Researcher: An isoleucine on a target helix lies at the heart of this site, ringed by binder side chains. The target is a putative redox protein and regulator of disulfide bond formation from Hyphomicrobiales, possibly one domain of it, and the binder is a nanobody.

The target sequence is: MNFDAELDTLGLQCPLPVLKARKRLGEMPAGAVLCLVSDDPLSAIDVPFFCSEAGHELLSSVTEGSAISFLIRKRP

The starting nanobody is: EVQLVESGGGVVQPGGSLRLSCAASGFTLSEYIMYWYRQAAGIERELIASIIPDGRTRYVKSVKGRFTISRDNSENTMYLQMNSLRAEDTGLYYCAKTQQPFDSKNLNLTRENLYWGQGTLVTVSS

A model of the two together, with the target as the first chain:
Amino acid sequence: MNFDAELDTLGLQCPLPVLKARKRLGEMPAGAVLCLVSDDPLSAIDVPFFCSEAGHELLSSVTEGSAISFLIRKRP
Amino acid sequence: EVQLVESGGGVVQPGGSLRLSCAASGFTLSEYIMYWYRQAAGIERELIASIIPDGRTRYVKSVKGRFTISRDNSENTMYLQMNSLRAEDTGLYYCAKTQQPFDSKNLNLTRENLYWGQGTLVTVSS
Repeated sequence: MNFDAELDTLGLQCPLPVLKARKRLGEMPAGAVLCLVSDDPLSAIDVPFFCSEAGHELLSSVTEGSAISFLIRKRP
Repeated sequence: EVQLVESGGGVVQPGGSLRLSCAASGFTLSEYIMYWYRQAAGIERELIASIIPDGRTRYVKSVKGRFTISRDNSENTMYLQMNSLRAEDTGLYYCAKTQQPFDSKNLNLTRENLYWGQGTLVTVSS
């Protein structure tokens, strides 16, 4: 999948992946897509919650081993 | 056959409490990510709470501290304990699950890929 930025948060525990994603998305234009990579199991619920609360769109999630890659489209 | 059946909704006064149940059949509830959503009239369904297999949970700010998810594996049932209810908590409450188990290579976390129950109505009014 195509994305405009990648944020590697492997080895980081919640809430750090979402906090870093919030900061990076704040620096991106509306409609841009962030690929967030996390291996903390809690990200599987923390990331969808963040997207719902912030109004961003979770386009996809892909699991590879212990890592989940999220594609997040910044709200307009 | 996979089923999610919500129950426990009703009419309650502001400040009151209710406990919702989500009875699962056709799968082992504790192997999946489970959710509670709610829908007020004229509004899209809102994710309010989640639990993953190891028991860790998340809540939206508007319910954190008032609502608690729990599970009973022997009953294959998830619960939502709702305390200090407010008028804005009125709505149709749904439980939902991911299509795949938490440890699946194909786990898809998008809303479009959730499996939904039928909903149970909660009305908070005097």

How do they meet?

Modeller: All structures and binding outcomes here are computed, not measured. Numbering runs sequentially along each chain, without an antibody scheme. That isoleucine is target I45, covered by binder I33, S50, I52 and R58. In CDR2, R56 and R58 form salt bridges with target D40 and D46, respectively. The framework lies against target F49 and E53, while CDR3 reaches from target P41 and A44 to the strand around S61.

Researcher: Each round is compared with the best design so far, the reference. Is there any binding penalty from I52L?

Modeller: None; it's a predicted bonus, and L52 joins the reference. This CDR2 residue keeps target I45 and now also reaches L42, although binder V60 loses contact with target F49. Leucine branches farther from the backbone, which may help it span the two hydrophobic residues.

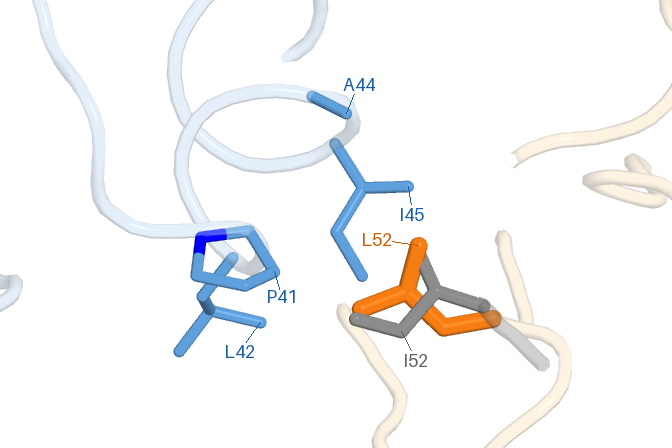
I52L near target L42 and I45, with the old side chain gray, the new one orange and target residues blue. Dashes in these pictures mark polar contacts in a single prediction; some don't hold up in repeat predictions, and the text doesn't count them.

Researcher: Does L107S make the binder stickier?

Modeller: No, it's predicted to be far less sticky. In CDR3, L107 only grazes target S61 and T63, yet the serine variant has no reliable pose. Such light contacts don't explain the loss; leucine may help shape the loop.

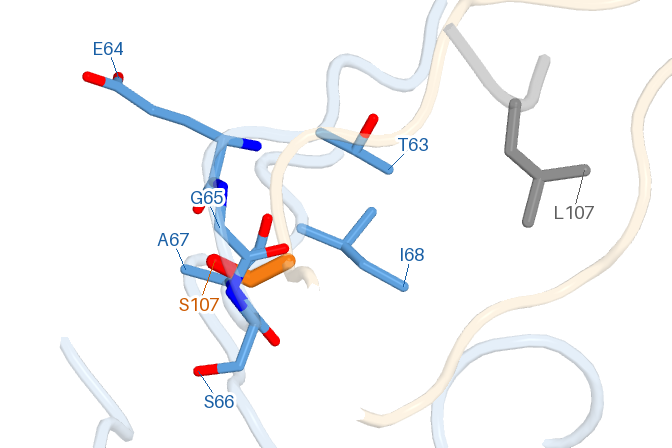
L107S overlaid on the reference pose, near target T63 through I68.

Researcher: What verdict would you give T110F?

Modeller: Unfavourable; computed binding drops sharply. The CDR3 threonine rests against target strand residues L58 and S60, whereas the variant cannot be placed with confidence. An aromatic ring may be too bulky there.

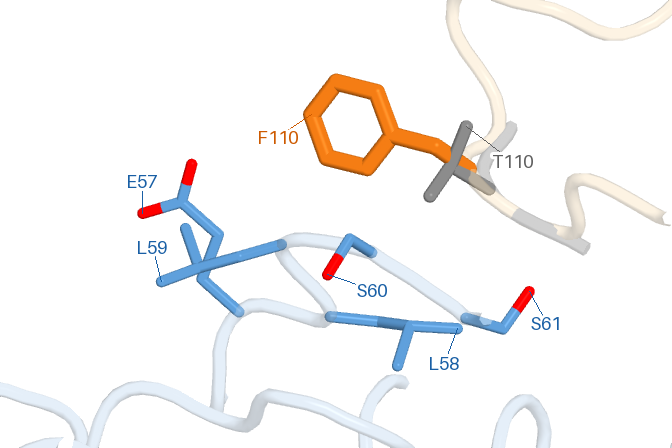
T110F beside target L58, L59 and S60.

Researcher: True or false: T110A binds less tightly than the reference.

Modeller: False; it's predicted to bind more tightly, and A110 is carried forward. Alanine only brushes target L58, L59 and S60, but binder N108 now meets target S60 and hydrogen-bonds to the backbone of S61. Binder I33 eases off target I45. The smaller side chain may let CDR3 settle against the strand.

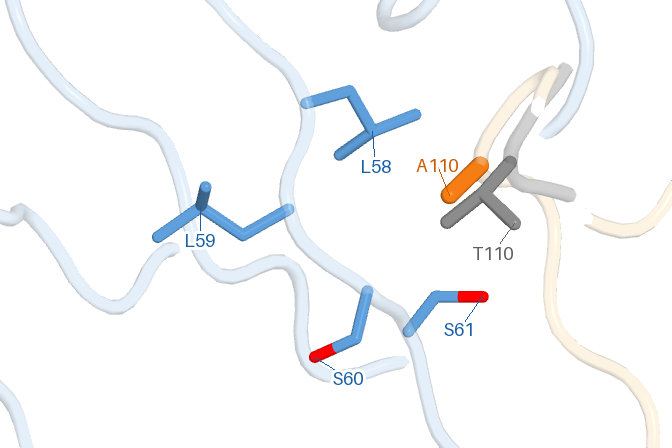
T110A alongside target L58 through S61.

Researcher: Does R58N help or hurt?

Modeller: It hurts badly in the prediction. Binder R58 lies across target I45, D46 and F49, pairing its charge with D46. Asparagine yields no dependable pose, plausibly because it lacks both reach and charge.

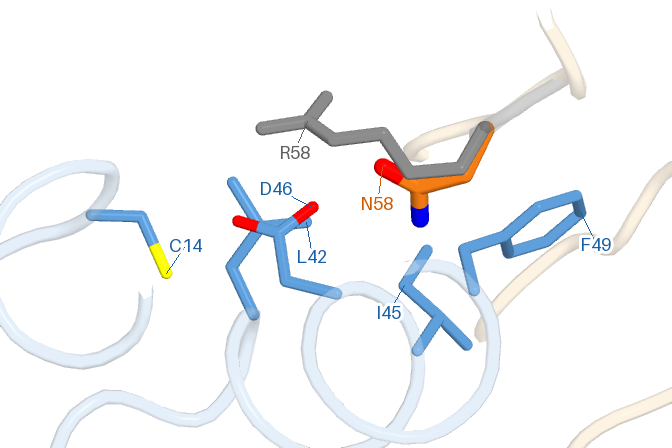
R58N overlaid on the reference pose, near target I45, D46 and F49.

Researcher: Does I33V carry a binding penalty?

Modeller: None is predicted, and no bonus either, so I33 stays. This CDR1 residue now only skims target A44 and I45, and valine skims I45 alone. Trimming such a marginal contact seems to matter little.

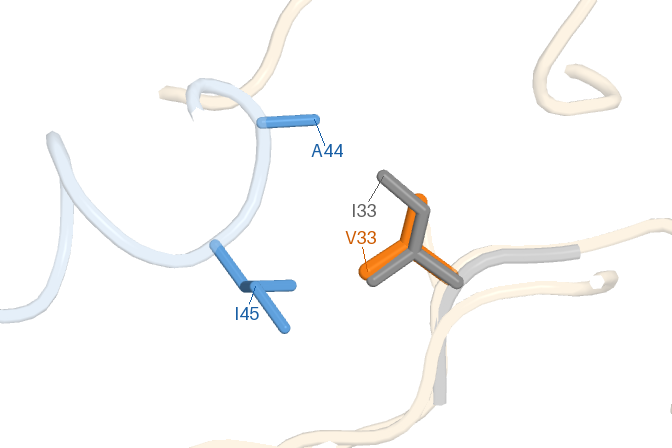
I33V beside target A44 and I45.

Researcher: Is the binder stickier with A110S?

Modeller: No, much less sticky, as modelled. Serine brushes target L58, L59 and S60 just as alanine does, so the contacts offer no explanation. Its hydroxyl may be costly to shield from water without a hydrogen-bond partner, which would also fit alanine's advantage over threonine.

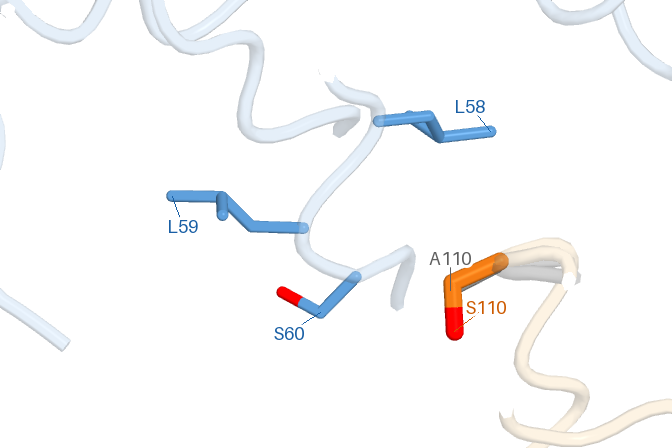
A110S next to target L58, L59 and S60.

Researcher: What's the verdict on R56S?

Modeller: Unfavourable; expected binding falls steeply. In the reference, binder R56 leans on target L42, though its initial salt bridge to D40 is absent. Serine gives no trustworthy pose and may be too short to cover that leucine.

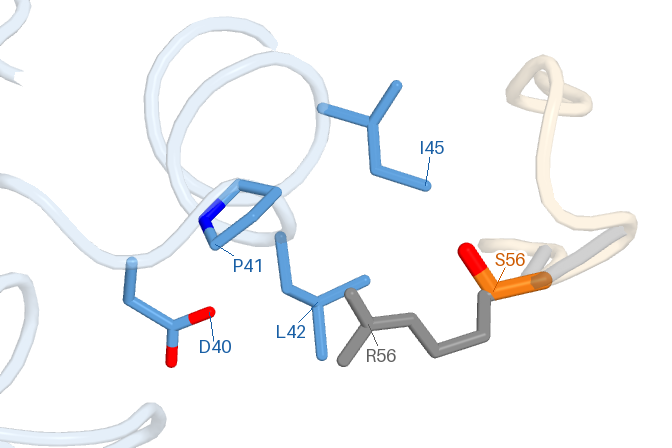
R56S overlaid on the reference pose, near target D40, P41 and L42.

Researcher: True or false: L109W weakens binding.

Modeller: True, and the predicted loss is large. In CDR3, L109 nestles against target A44, S61 and F70, with a backbone hydrogen bond to S61. Tryptophan instead meets target A44 and I45, and the pose shifts. Binder S50 leaves target I45, and binder L52 and R56 leave target L42.

Binder L47 gains a backbone hydrogen bond to target S52 and binder K61 rests on target E53, but binder E44 approaches the like-charged target E57. The large ring probably cannot fit where leucine sits.

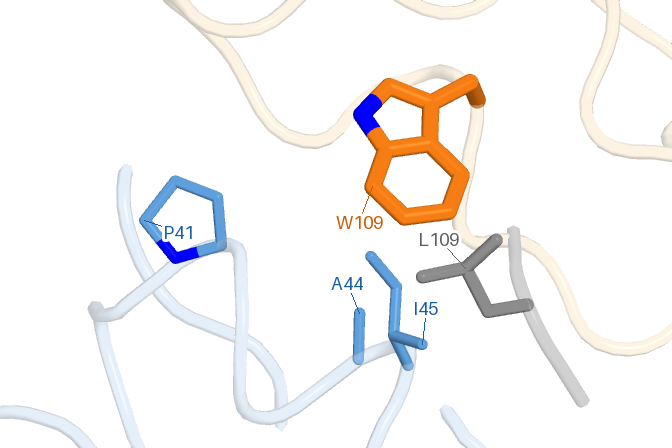
L109W near target P41, A44 and I45, with the old binder laid onto the new pose.

Researcher: And L109T, help or harm?

Modeller: Severe harm to predicted binding. No convincing pose replaces leucine's fit against target A44, S61 and F70. Threonine is shorter and more polar, so this spot appears to need a medium-sized hydrophobic side chain.

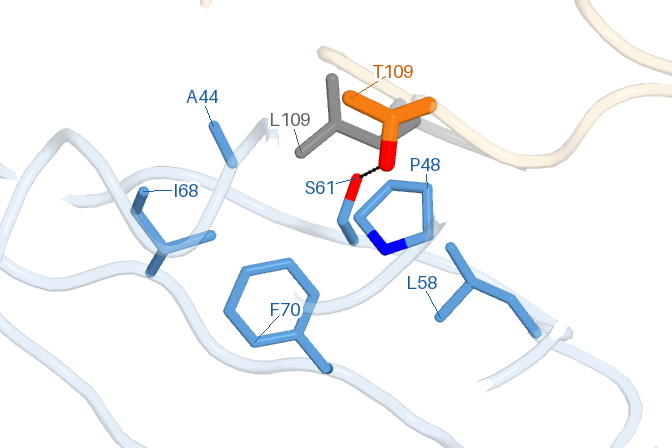
L109T among target A44, S61 and F70.

Researcher: Any penalty from R58K?

Modeller: Yes, a predicted penalty. Lysine keeps the contacts with target I45, D46 and F49, including the salt bridge, so those alone don't account for it. Arginine's broad, flat charged group may suit this surface better than lysine's compact amine.

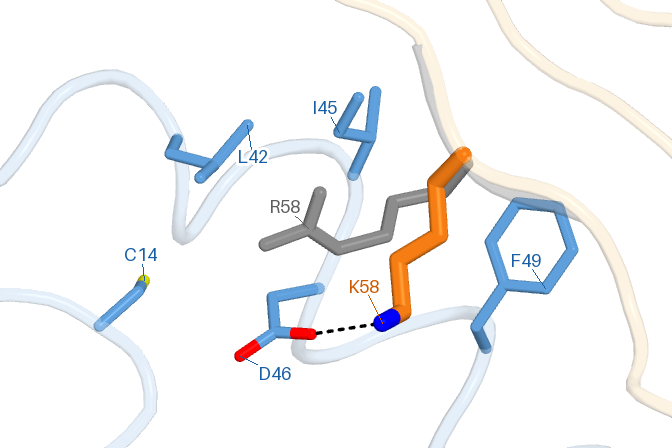
R58K facing target I45, D46 and F49.

Researcher: Does R58V make it stickier?

Modeller: No, it's computed to be far less sticky. Arginine's hold on target I45, D46 and F49 gives way to an uncertain pose. Valine is hydrophobic, but presumably too short to cover this patch, and it cannot form a salt bridge.

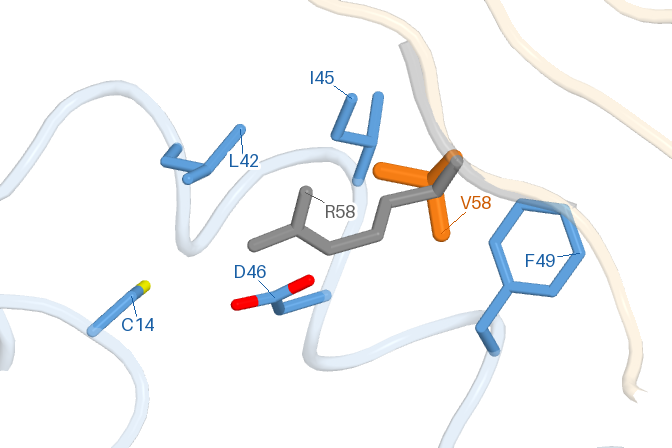
R58V overlaid on the reference pose, beside target I45, D46 and F49.

Researcher: How would you judge K105E?

Modeller: Unfavourable; modelled binding goes far down. K105 in CDR3 makes only glancing contact with target V62 and T63, and the glutamate variant has no clear placement. Repulsion from nearby target E64 is possible, but the contacts don't establish a cause.

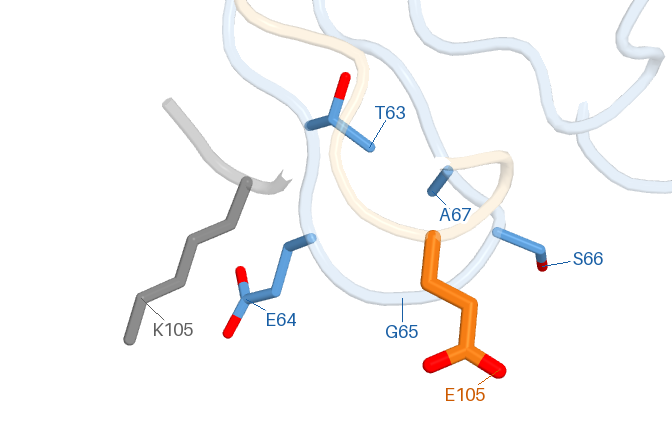
K105E overlaid on the reference pose, near target T63, E64 and G65.

Researcher: True or false: T57N binds less tightly than the reference.

Modeller: False; the prediction is tighter binding, so N57 enters the reference. Both side chains merely graze target I45, leaving the gain unexplained by contacts. The replacement might influence the shape of CDR2 between its arginines.

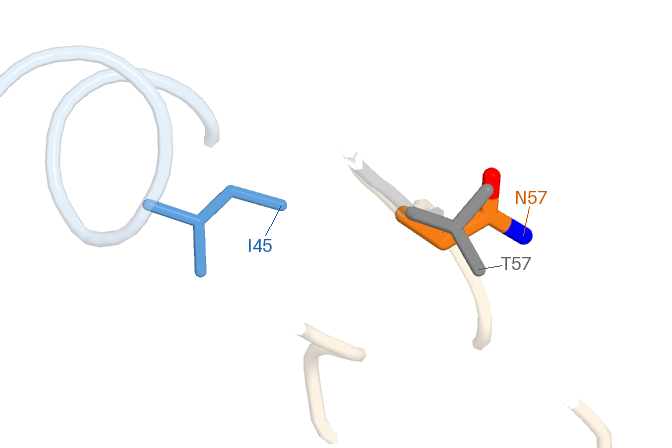
T57N beside target I45.

Researcher: Does R56Q help or hurt?

Modeller: It hurts predicted binding greatly. Glutamine still rests on target L42, and binder S50 even gains contact with target F49. Since serine also fares poorly, positive charge near target D40 may matter even without a salt bridge in the reference.

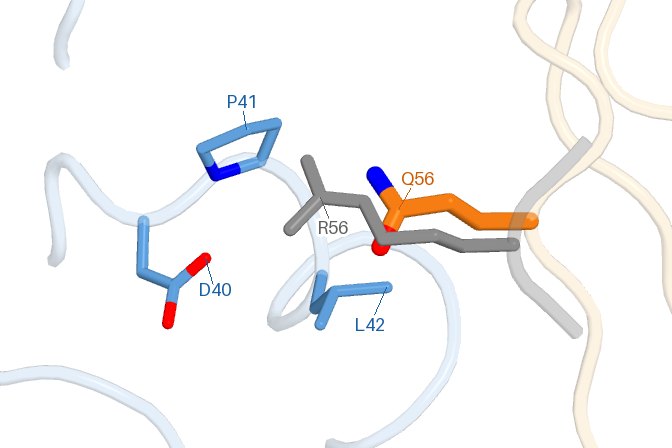
R56Q near target D40, P41 and L42.

Researcher: Is there a binding cost to R58A?

Modeller: Yes, a heavy predicted cost. Alanine removes the long side chain that covers target I45 and F49 and pairs with D46, and no reliable pose emerges. Lysine's milder loss, set against asparagine, valine and alanine, suggests that a long, positive side chain is needed.

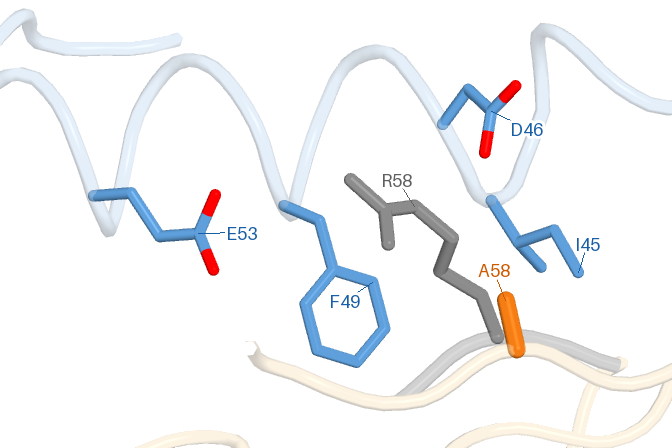
R58A overlaid on the reference pose, near target I45, D46, F49 and E53.

Researcher: Would L52G make the binder stickier?

Modeller: No, it's expected to be much less sticky. Glycine has no side chain to put against target L42 and I45, and the pose becomes uncertain. Lost hydrophobic contact and a looser loop could both contribute.

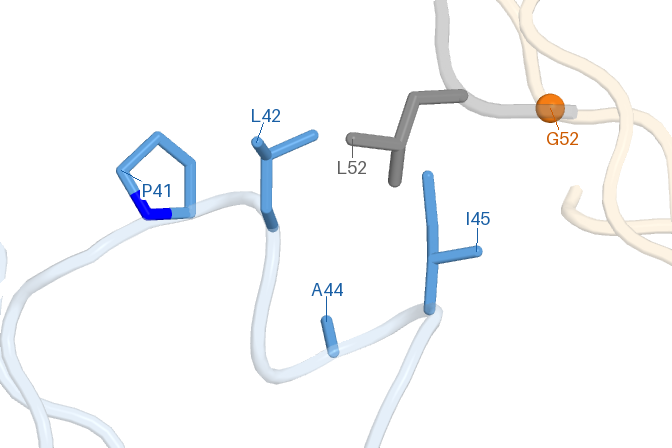
L52G beside target L42 and I45.

Researcher: What verdict does L52I get?

Modeller: Unfavourable; predicted binding drops a long way. Restoring isoleucine keeps target I45 but gives up L42, while binder S50 gains target F49. This supports the inference that leucine's reach to target L42 matters.

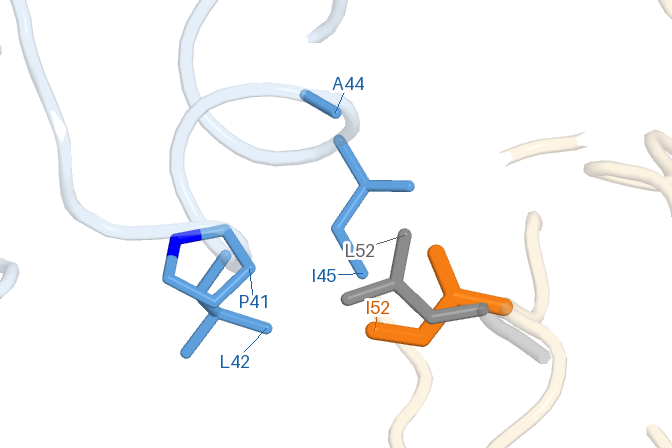
L52I near target P41, L42, A44 and I45.

Researcher: Which design comes out best overall?

Modeller: The I52L/T57N/T110A nanobody. It's predicted to bind far better than the start, with moderate confidence in its interface.

Its sequence is: EVQLVESGGGVVQPGGSLRLSCAASGFTLSEYIMYWYRQAAGIERELIASILPDGRNRYVKSVKGRFTISRDNSENTMYLQMNSLRAEDTGLYYCAKTQQPFDSKNLNLARENLYWGQGTLVTVSS

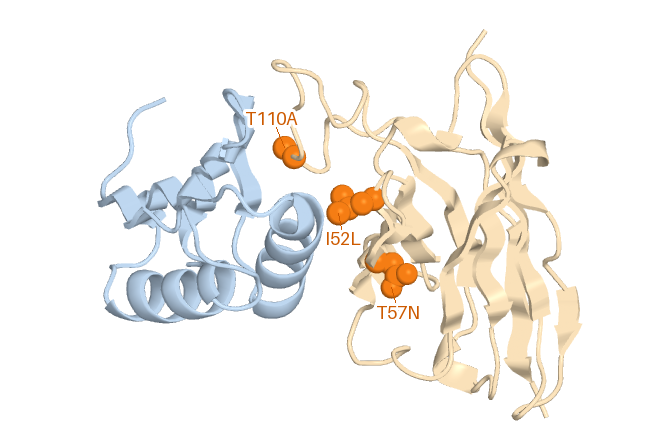
The whole final complex, with the target pale blue, the binder pale orange and the I52L/T57N/T110A side chains as orange spheres.

Researcher: So what does this target want from a binder?

Modeller: On the helical face, the predictions favor leucine at binder position 52 to span target L42 and I45, arginine at 56 against target L42, and arginine at 58 to cover target I45 and F49 while pairing with D46. Binder L47, S50, V60 and F102 extend that surface, though no replacement probes them.

Along the strand, they favor binder L109 against target A44 and F70, with a small, nonpolar alanine at 110, while binder L107, N108 and L109 hydrogen-bond to target S61. They also prefer binder N57, K105 and L107 to the alternatives tried, for less evident reasons.

The predictions argue against shortening or neutralizing either CDR2 arginine, isoleucine or glycine at binder position 52, a negative charge at 105, and aromatic bulk or small polar side chains at 109 and 110.